User: Here is a 64-residue minibinder and its target, a polysaccharide export outer membrane protein from Verrucomicrobiota. How does the binder sit?

Target: MSLGTTEAPANYVPHKKEEVYRIRIGDVVQVDVFQEPAMTTRQRVQGDGTVAVALLGRVDVVGLTTAGASEKIAALLDAKQIVKPQVNVTVLAYAPQRFTVMGQIKTAGMYVIPPEENISLPEAIAMAGGPTIIGNLKKVFISRKHGNEVTRMRMNALAPSAQFFLIQEGDVIFISETVF

Starting binder: HIFDVDLDELFSKVLNDPNPVLTEGEYVAIEMLVEQQKNIKSKDPEDIKLFKKMKEIMEKYNQQ

Co-folded model of the target and the binder:
């Protein structure tokens, strides 16, 4: 399988390892079109992953960076004979993402993952006030859904490697009790 | 369909066995961990080694 040259020069080698934000369902985005203020919109990304753009109808933006969404909308407007459209897509508000902590934890409940942040397992436990007196941080379970599958993961939250376990929307964290 | 994965055991297998025999659930867990991580924050050599080995396992798996 050969890589096409229309996306990058033939000698291009990707060196980017930095994570870039990608638009999610429920984000509130603003679409600005330079010198076309009537086309400026603020919208929540719908459940089907689209936003409505004048002249284009619904445009799928989920999974794109803001730059990618800007480029996509500009290309679509250019096809509608808008000469050299300049489009800027901005995320005004991020969709809230939540996880649950339960078991031998001081403050059981649902917690919000702060926007633009990654929360590790130890940080999630700290947000919930830390373990109870009988809480066993060496035996923590995280349940995660992936389609029709559930993966239940057991981890020692005190191990240095626990910081690599990032919490996602819908995760359920269970703190075991100490067994004597 | 439920996978049960002991991450402590998985990490030990990955660090200590050059050709670990892994369950389907263990592959799913490694995939999840590798996909979440773009940059490793830990300076601990064992953590860096663990992440590198997990990435290698996923690259080999994806060649199938």
């Amino acid at each position: 399988m050969s890589l096409g040259t229309t996306e990058a020069p033939a000698n291009y080698v990707p060196h980017k390892k930095e994570e870039v934000y990608r638009i999610r369902i429920g984000d509130v985005v603003q679409v600005d079109v330079f010198q076309e203020p009537a086309m400026t919109t603020r919208q929540r990304v719908q459940g089907d992953g689209t936003v409505a753009v004048a002249l284009l109808g619904r445009v799928d933006v989920v999974g794109l960076t803001t730059a990618g969404a800007s480029e996509k909308i500009a290309a679509l407007l250019d096809a509608k004979q808008i000469v050299k459209p300049q489009v800027n897509v901005t995320v005004l508000a991020y969709a809230p993402q939540r996880f649950t902590v339960m078991g031998q934890i001081k403050t059981a409940g649902m917690y919000v993952i702060p926007p633009e942040e990654n929360i590790s397992l130890p940080e999630a436990i700290a947000m919930a006030g830390g373990p109870t007196i009988i809480g066993n941080l060496k035996k923590v379970f995280i349940s995660r859904k992936h389609g029709n599958e559930v993966t239940r993961m057991r981890m020692n939250a005190l191990a240095p490697s626990a910081q690599f376990f990032l919490i996602q929307e819908g995760d359920v964290i269970f703190i075991s009790e100490t067994v004597f | 369909h439920i996978f049960d994965v002991d991450l402590d055991e998985l990490f030990s297998k990955v660090l200590n066995d050059p050709n670990p025999v892994l369950t389907e659930g263990e592959y799913v867990a490694i995939e999840m961990l590798v996909e979440q991580q773009k940059n490793i924050k830990s300076k601990d050599p064992e953590d860096i080694k663990l992440f590198k080995k997990m990435k290698e396992i996923m690259e080999k798996y994806n060649q199938q």

Model: All structures and binding effects here are computed predictions, not laboratory measurements. The binder's opening strand pairs with the target's strand from Val150 to Arg154 through backbone hydrogen bonds. Binder Leu7 and Phe11 rest against target Met155, while the second and third helices reach the target's surface around Phe164.

User: The first trial is F3Y. What happens?

Model: Phe3 lies against target Glu149 and Thr151, within the paired strand. Computed binding holds steady. Tyrosine keeps those contacts despite a shifted pose, so its hydroxyl seems to add little. The start remains the working design.

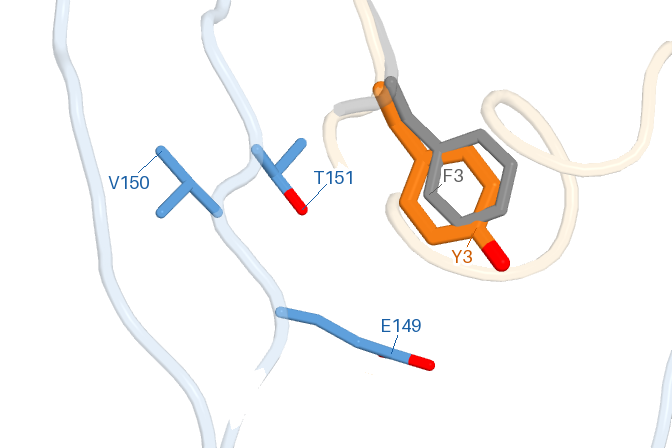
F3Y beside target Glu149, Val150 and Thr151, with the old side chain gray, the new orange and target residues blue. In every panel, a dashed line is a polar contact in that particular model; the text counts only contacts that most of the models share.

User: What about D6Q+Q37Y+N39Y+L50N?

Model: Asp6 forms a salt bridge with target Arg154, and Gln37 hydrogen-bonds to target Phe164's backbone. Leu50 grazes the target, and Asn39 has no stable contact. Computed binding goes down sharply, and no reliable pose emerges. Losing those polar interactions may matter, but the replacements cannot be separated.

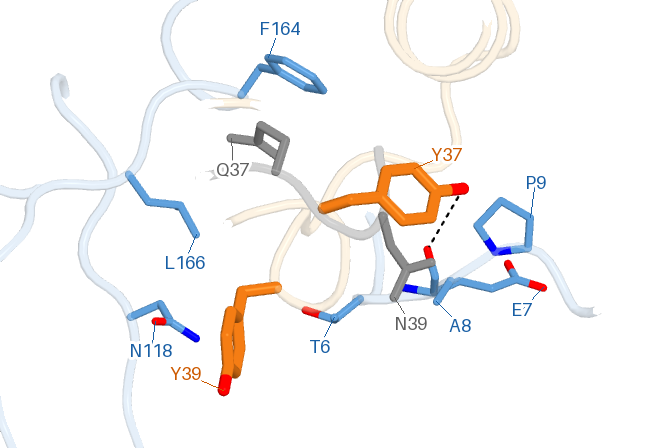
Q37Y and N39Y with target residues including Asn118, Phe164 and Leu166.

User: And F3Y+A29V+Q36K+Q37K?

Model: Phe3 sits in the strand, Ala29 brushes target Met153, and Gln36 and Gln37 bond to the backbone of target Leu166 and Phe164. Computed binding goes down. Val29 meets Met153 and Lys36 pairs with target Glu19, but both glutamines' hydrogen bonds vanish, a plausible cost.

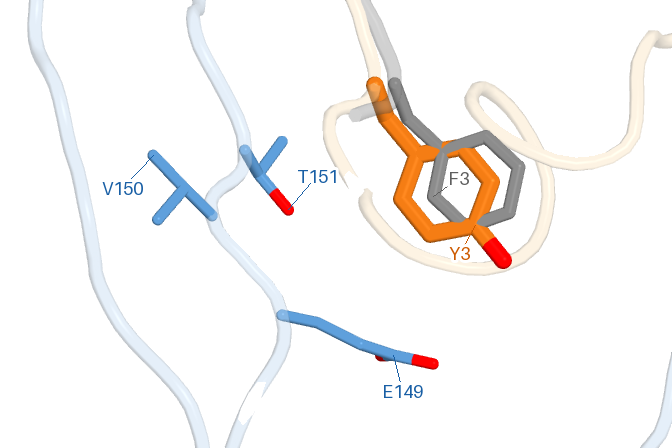
F3Y near target Glu149, Val150 and Thr151.

User: What does V28I do?

Model: Val28, in the second helix, only skims target Thr151. Computed binding is essentially unchanged. Isoleucine reaches target Tyr12 without evident benefit, and the start stays.

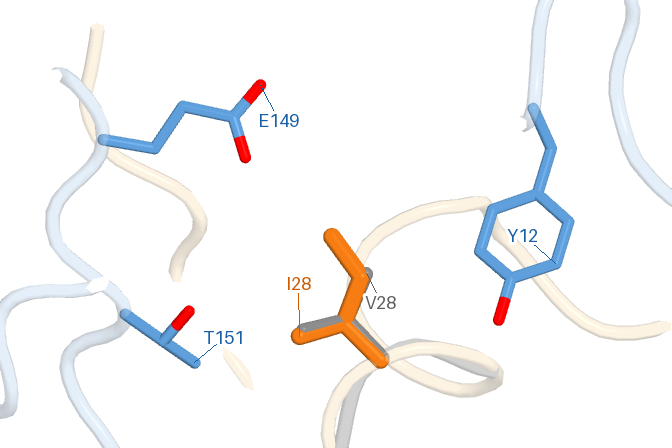
V28I with target Tyr12, Glu149 and Thr151.

User: How about F3Y+D4Y+M32Q+D47H?

Model: Phe3 and Asp4 are strand residues, the latter scarcely reaching target Arg152. Met32 leans on target Arg144 and Met153, and Asp47 on target Phe164. Computed binding goes up substantially, making this the working design.

Tyr4 now lies against Arg152, and aromatic rings often suit arginine's flat charged group. Gln32 touches only lightly, while His47 keeps Phe164, joined by binder Asp44 and Glu46 as the pose shifts. These contacts may help, though no single replacement can claim the gain.

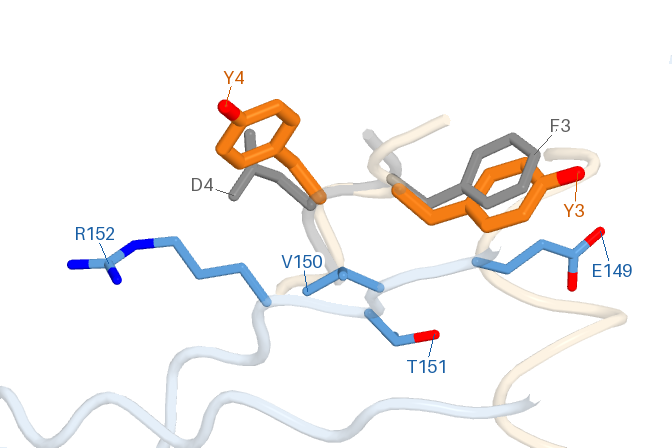
F3Y and D4Y along target Glu149 to Arg152.

User: What follows from I2V?

Model: Ile2, in the strand, brushes target Val150. Computed binding stays level. Valine contacts target Val150 and Arg152, but either branched side chain appears adequate, and Ile2 is kept.

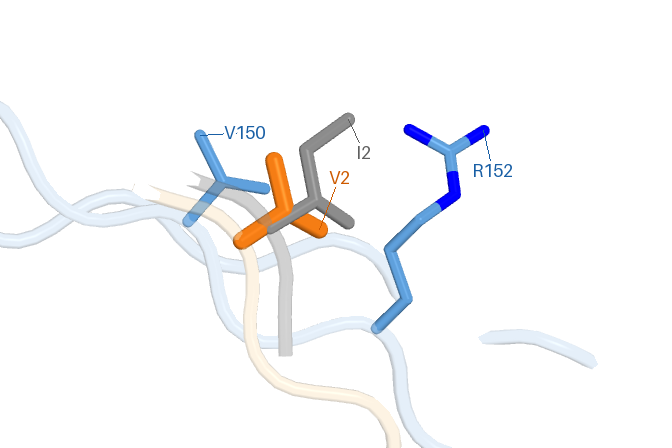
I2V beside target Val150 and Arg152.

User: And L7I+Q36R+D44N+E59D?

Model: Leu7 nestles among target Met153, Met155 and Phe165. Gln36 bonds to the backbone of target Leu166 and Ile167, Asp44 touches target Phe164, and Glu59 has no lasting contact. Computed binding goes down. Ile7 keeps leucine's partners, but Arg36 trades the backbone bonds for target Asn118, and binder positions 44 and 46 leave Phe164. Either loss could contribute.

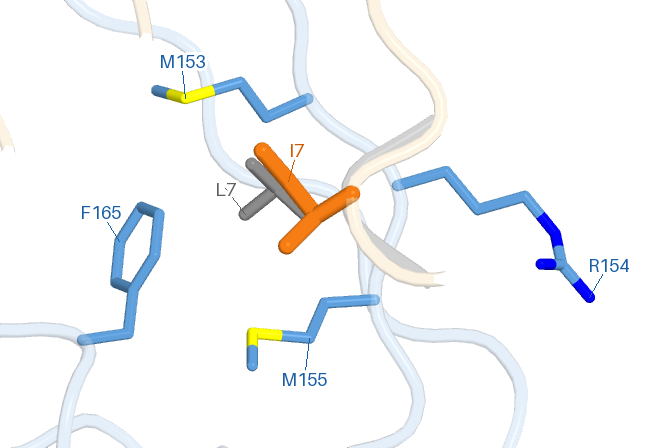
L7I among target Met153, Arg154, Met155 and Phe165.

User: What about L7Q alone?

Model: Leu7 occupies that hydrophobic patch at the start of the first helix. With glutamine, computed binding goes down steeply. The backbone bond to target Arg154 survives, but contact with target Met153 and binder Asp6's salt bridge disappear. A polar amide probably suits these oily surroundings poorly.

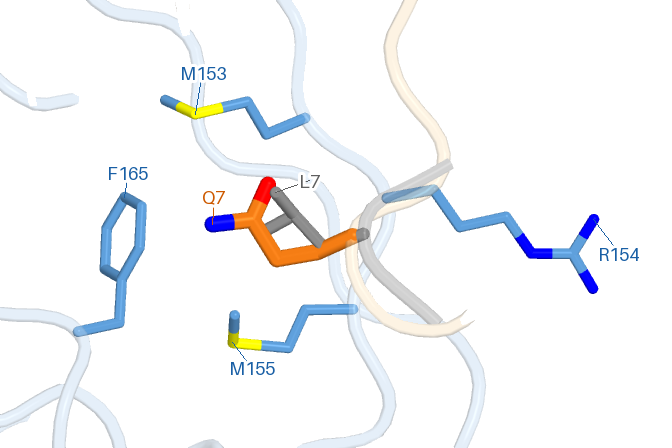
L7Q with target Met153, Arg154, Met155 and Phe165.

User: How does L7W+D8F+V21I+E35H fare?

Model: Next to Leu7, Asp8 touches target Met155 and bonds to target Asn156's backbone. Val21 has no regular partner, and Glu35 sits near the like-charged target Glu19. Computed binding goes down heavily, leaving no trustworthy pose. Adjacent bulky rings might crowd the patch, though that remains a guess.

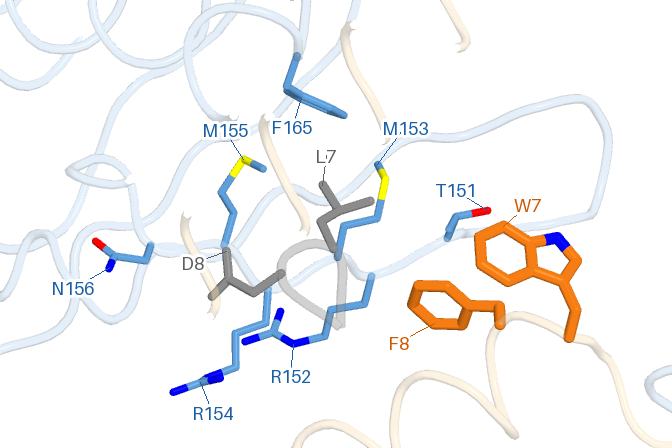
L7W and D8F laid onto the earlier pose, near target Met153, Met155, Asn156 and Phe165.

User: And F11Y+E35V+K55I+K60R?

Model: Phe11 rests on target Met155 and Ser161, Glu35 is near target Glu19, and neither lysine engages the target consistently. Computed binding goes down. Tyr11 keeps the same partners and Val35 removes a possible repulsion, so the contacts leave this unexplained.

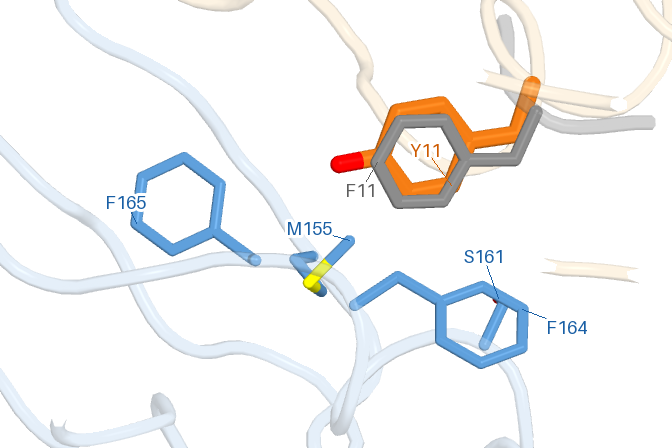
F11Y with target Met155, Ser161, Phe164 and Phe165.

User: What comes of D8T+Q36E+M58F+Q63F?

Model: Asp8 and Gln36 both hydrogen-bond to the target's backbone, while Met58 and Gln63 lack stable contacts. Here computed binding goes down. Thr8 keeps target Asn156 but loses target Met155. Glu36 gains a salt bridge to target Arg144 but gives up the backbone bonds, and binder Asp6's bridge breaks. The losses may outweigh the new pairing.

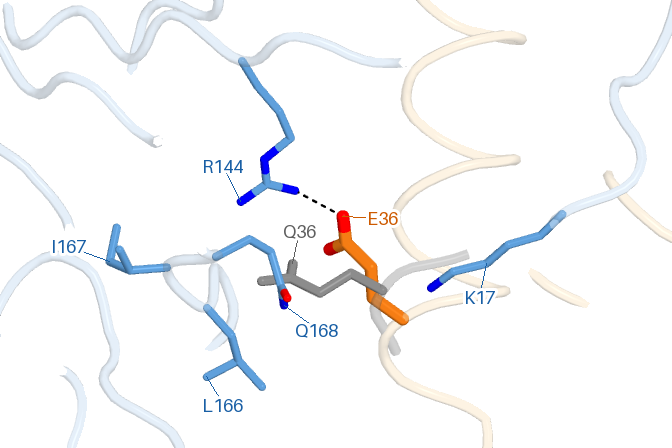
Q36E with target Lys17, Arg144 and Leu166 to Gln168.

User: What about L7T?

Model: Leu7 spans target Met153, Met155 and Phe165. Computed binding goes down by a large margin. Threonine adds a hydrogen bond to target Arg154's backbone but, of that trio, reaches only Met155. It is probably too short and polar to cover the patch.

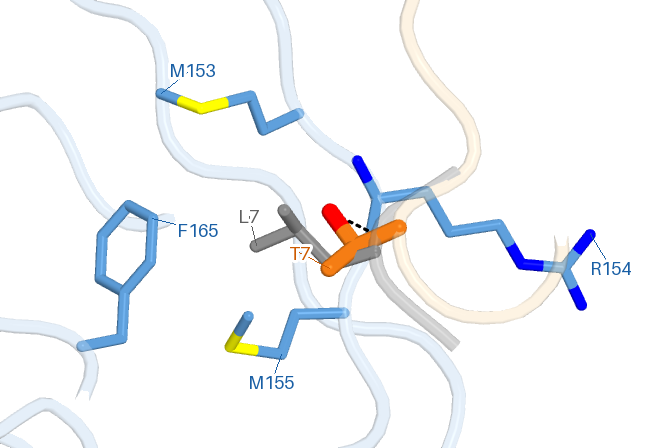
L7T against target Met153, Arg154, Met155 and Phe165.

User: And E31G?

Model: Glu31, in the second helix, makes no persistent target contact. Computed binding goes up, and this becomes the working design. Glycine makes none either, and binder Leu50 loses contact with target Phe164, so the interface offers no clear explanation.

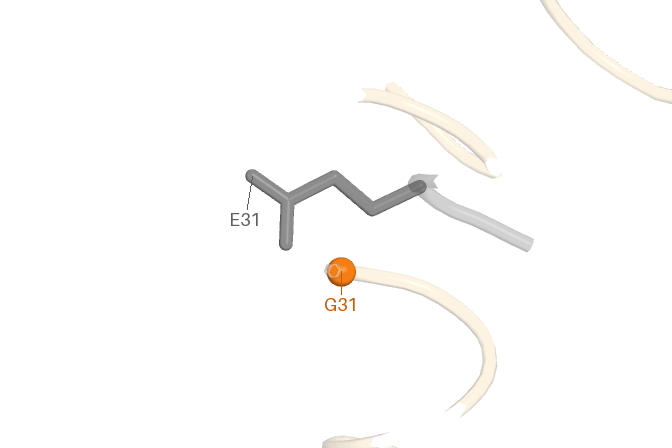
E31G, with no target residue close enough to be drawn.

User: What does Q36K do by itself?

Model: Gln36 lies against target Leu166 and bonds to its backbone. Computed binding goes down. Lysine still touches Leu166 but bonds to target Asn118 instead, and binder Gln32 loses its hydrogen bond to target Thr151. Every replacement tried at 36 forfeits the Leu166 bond, suggesting that glutamine's amide fits this spot.

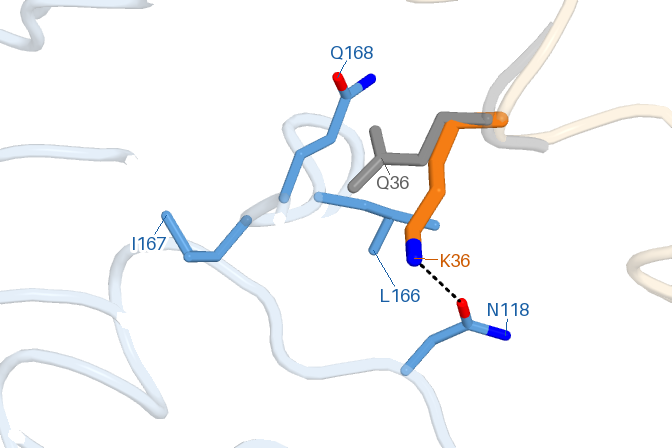
Q36K with target Asn118 and Leu166 to Gln168.

User: How about V28P?

Model: Val28 lightly touches target Glu149 and Thr151. Computed binding goes down markedly. Proline makes no stable contact, while binder Gln32 loses its bond to Thr151 and binder Gln37 leaves target Leu166. Since isoleucine was tolerated, proline likely distorts the helix carrying these glutamines.

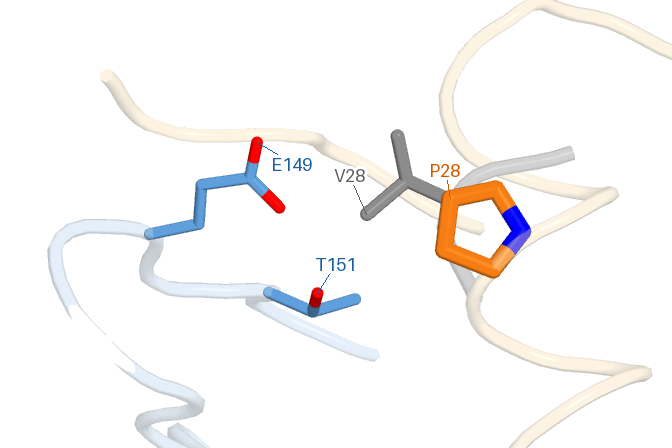
V28P near target Glu149 and Thr151.

User: And N39D?

Model: Asn39, in a loop, grazes target Glu18 and Glu19. Computed binding remains about the same. Aspartate touches target Val20 and forms a salt bridge with target Arg22, perhaps too exposed to count for much. The working design keeps Asn39.

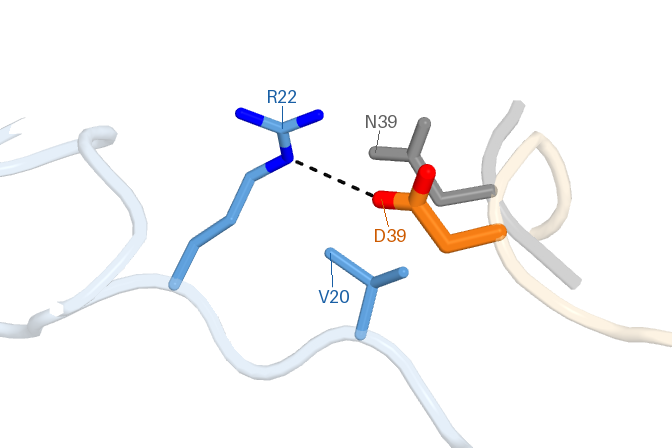
N39D beside target Val20 and Arg22.

User: Which design comes out best overall?

Model: The one carrying F3Y+D4Y+E31G+M32Q+D47H. Its computed binding is far above the start's, and its interface is predicted with confidence.

Final binder: HIYYVDLDELFSKVLNDPNPVLTEGEYVAIGQLVEQQKNIKSKDPEHIKLFKKMKEIMEKYNQQ

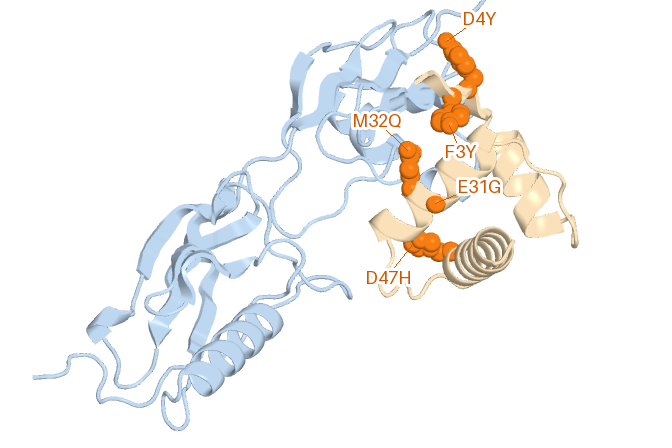
The final complex, target pale blue and binder pale orange, with side chains that differ from the start as orange spheres.

User: So what does this target want from a binder?

Model: The predictions favor a strand paired with target Val150 to Arg154, with phenylalanine or tyrosine at binder position 3 and Asp6 facing Arg154. Leucine at 7 has the clearest support, covering target Met153, Met155 and Phe165, with binder Asp8 and Phe11 alongside. On the second helix, they favor Gln36 and Gln37 bonding to the target's backbone, and Leu33 against target Phe165.

Binder Tyr4 on target Arg152, Gln32 at target Thr151 and His47 on target Phe164 are supported only as a group. Gly31 is favored for unclear reasons.

The predictions argue against polar side chains at 7, charged ones at 36 and proline at 28. They also discourage trading existing contacts for new salt bridges, since no variant that added one this way raises computed binding.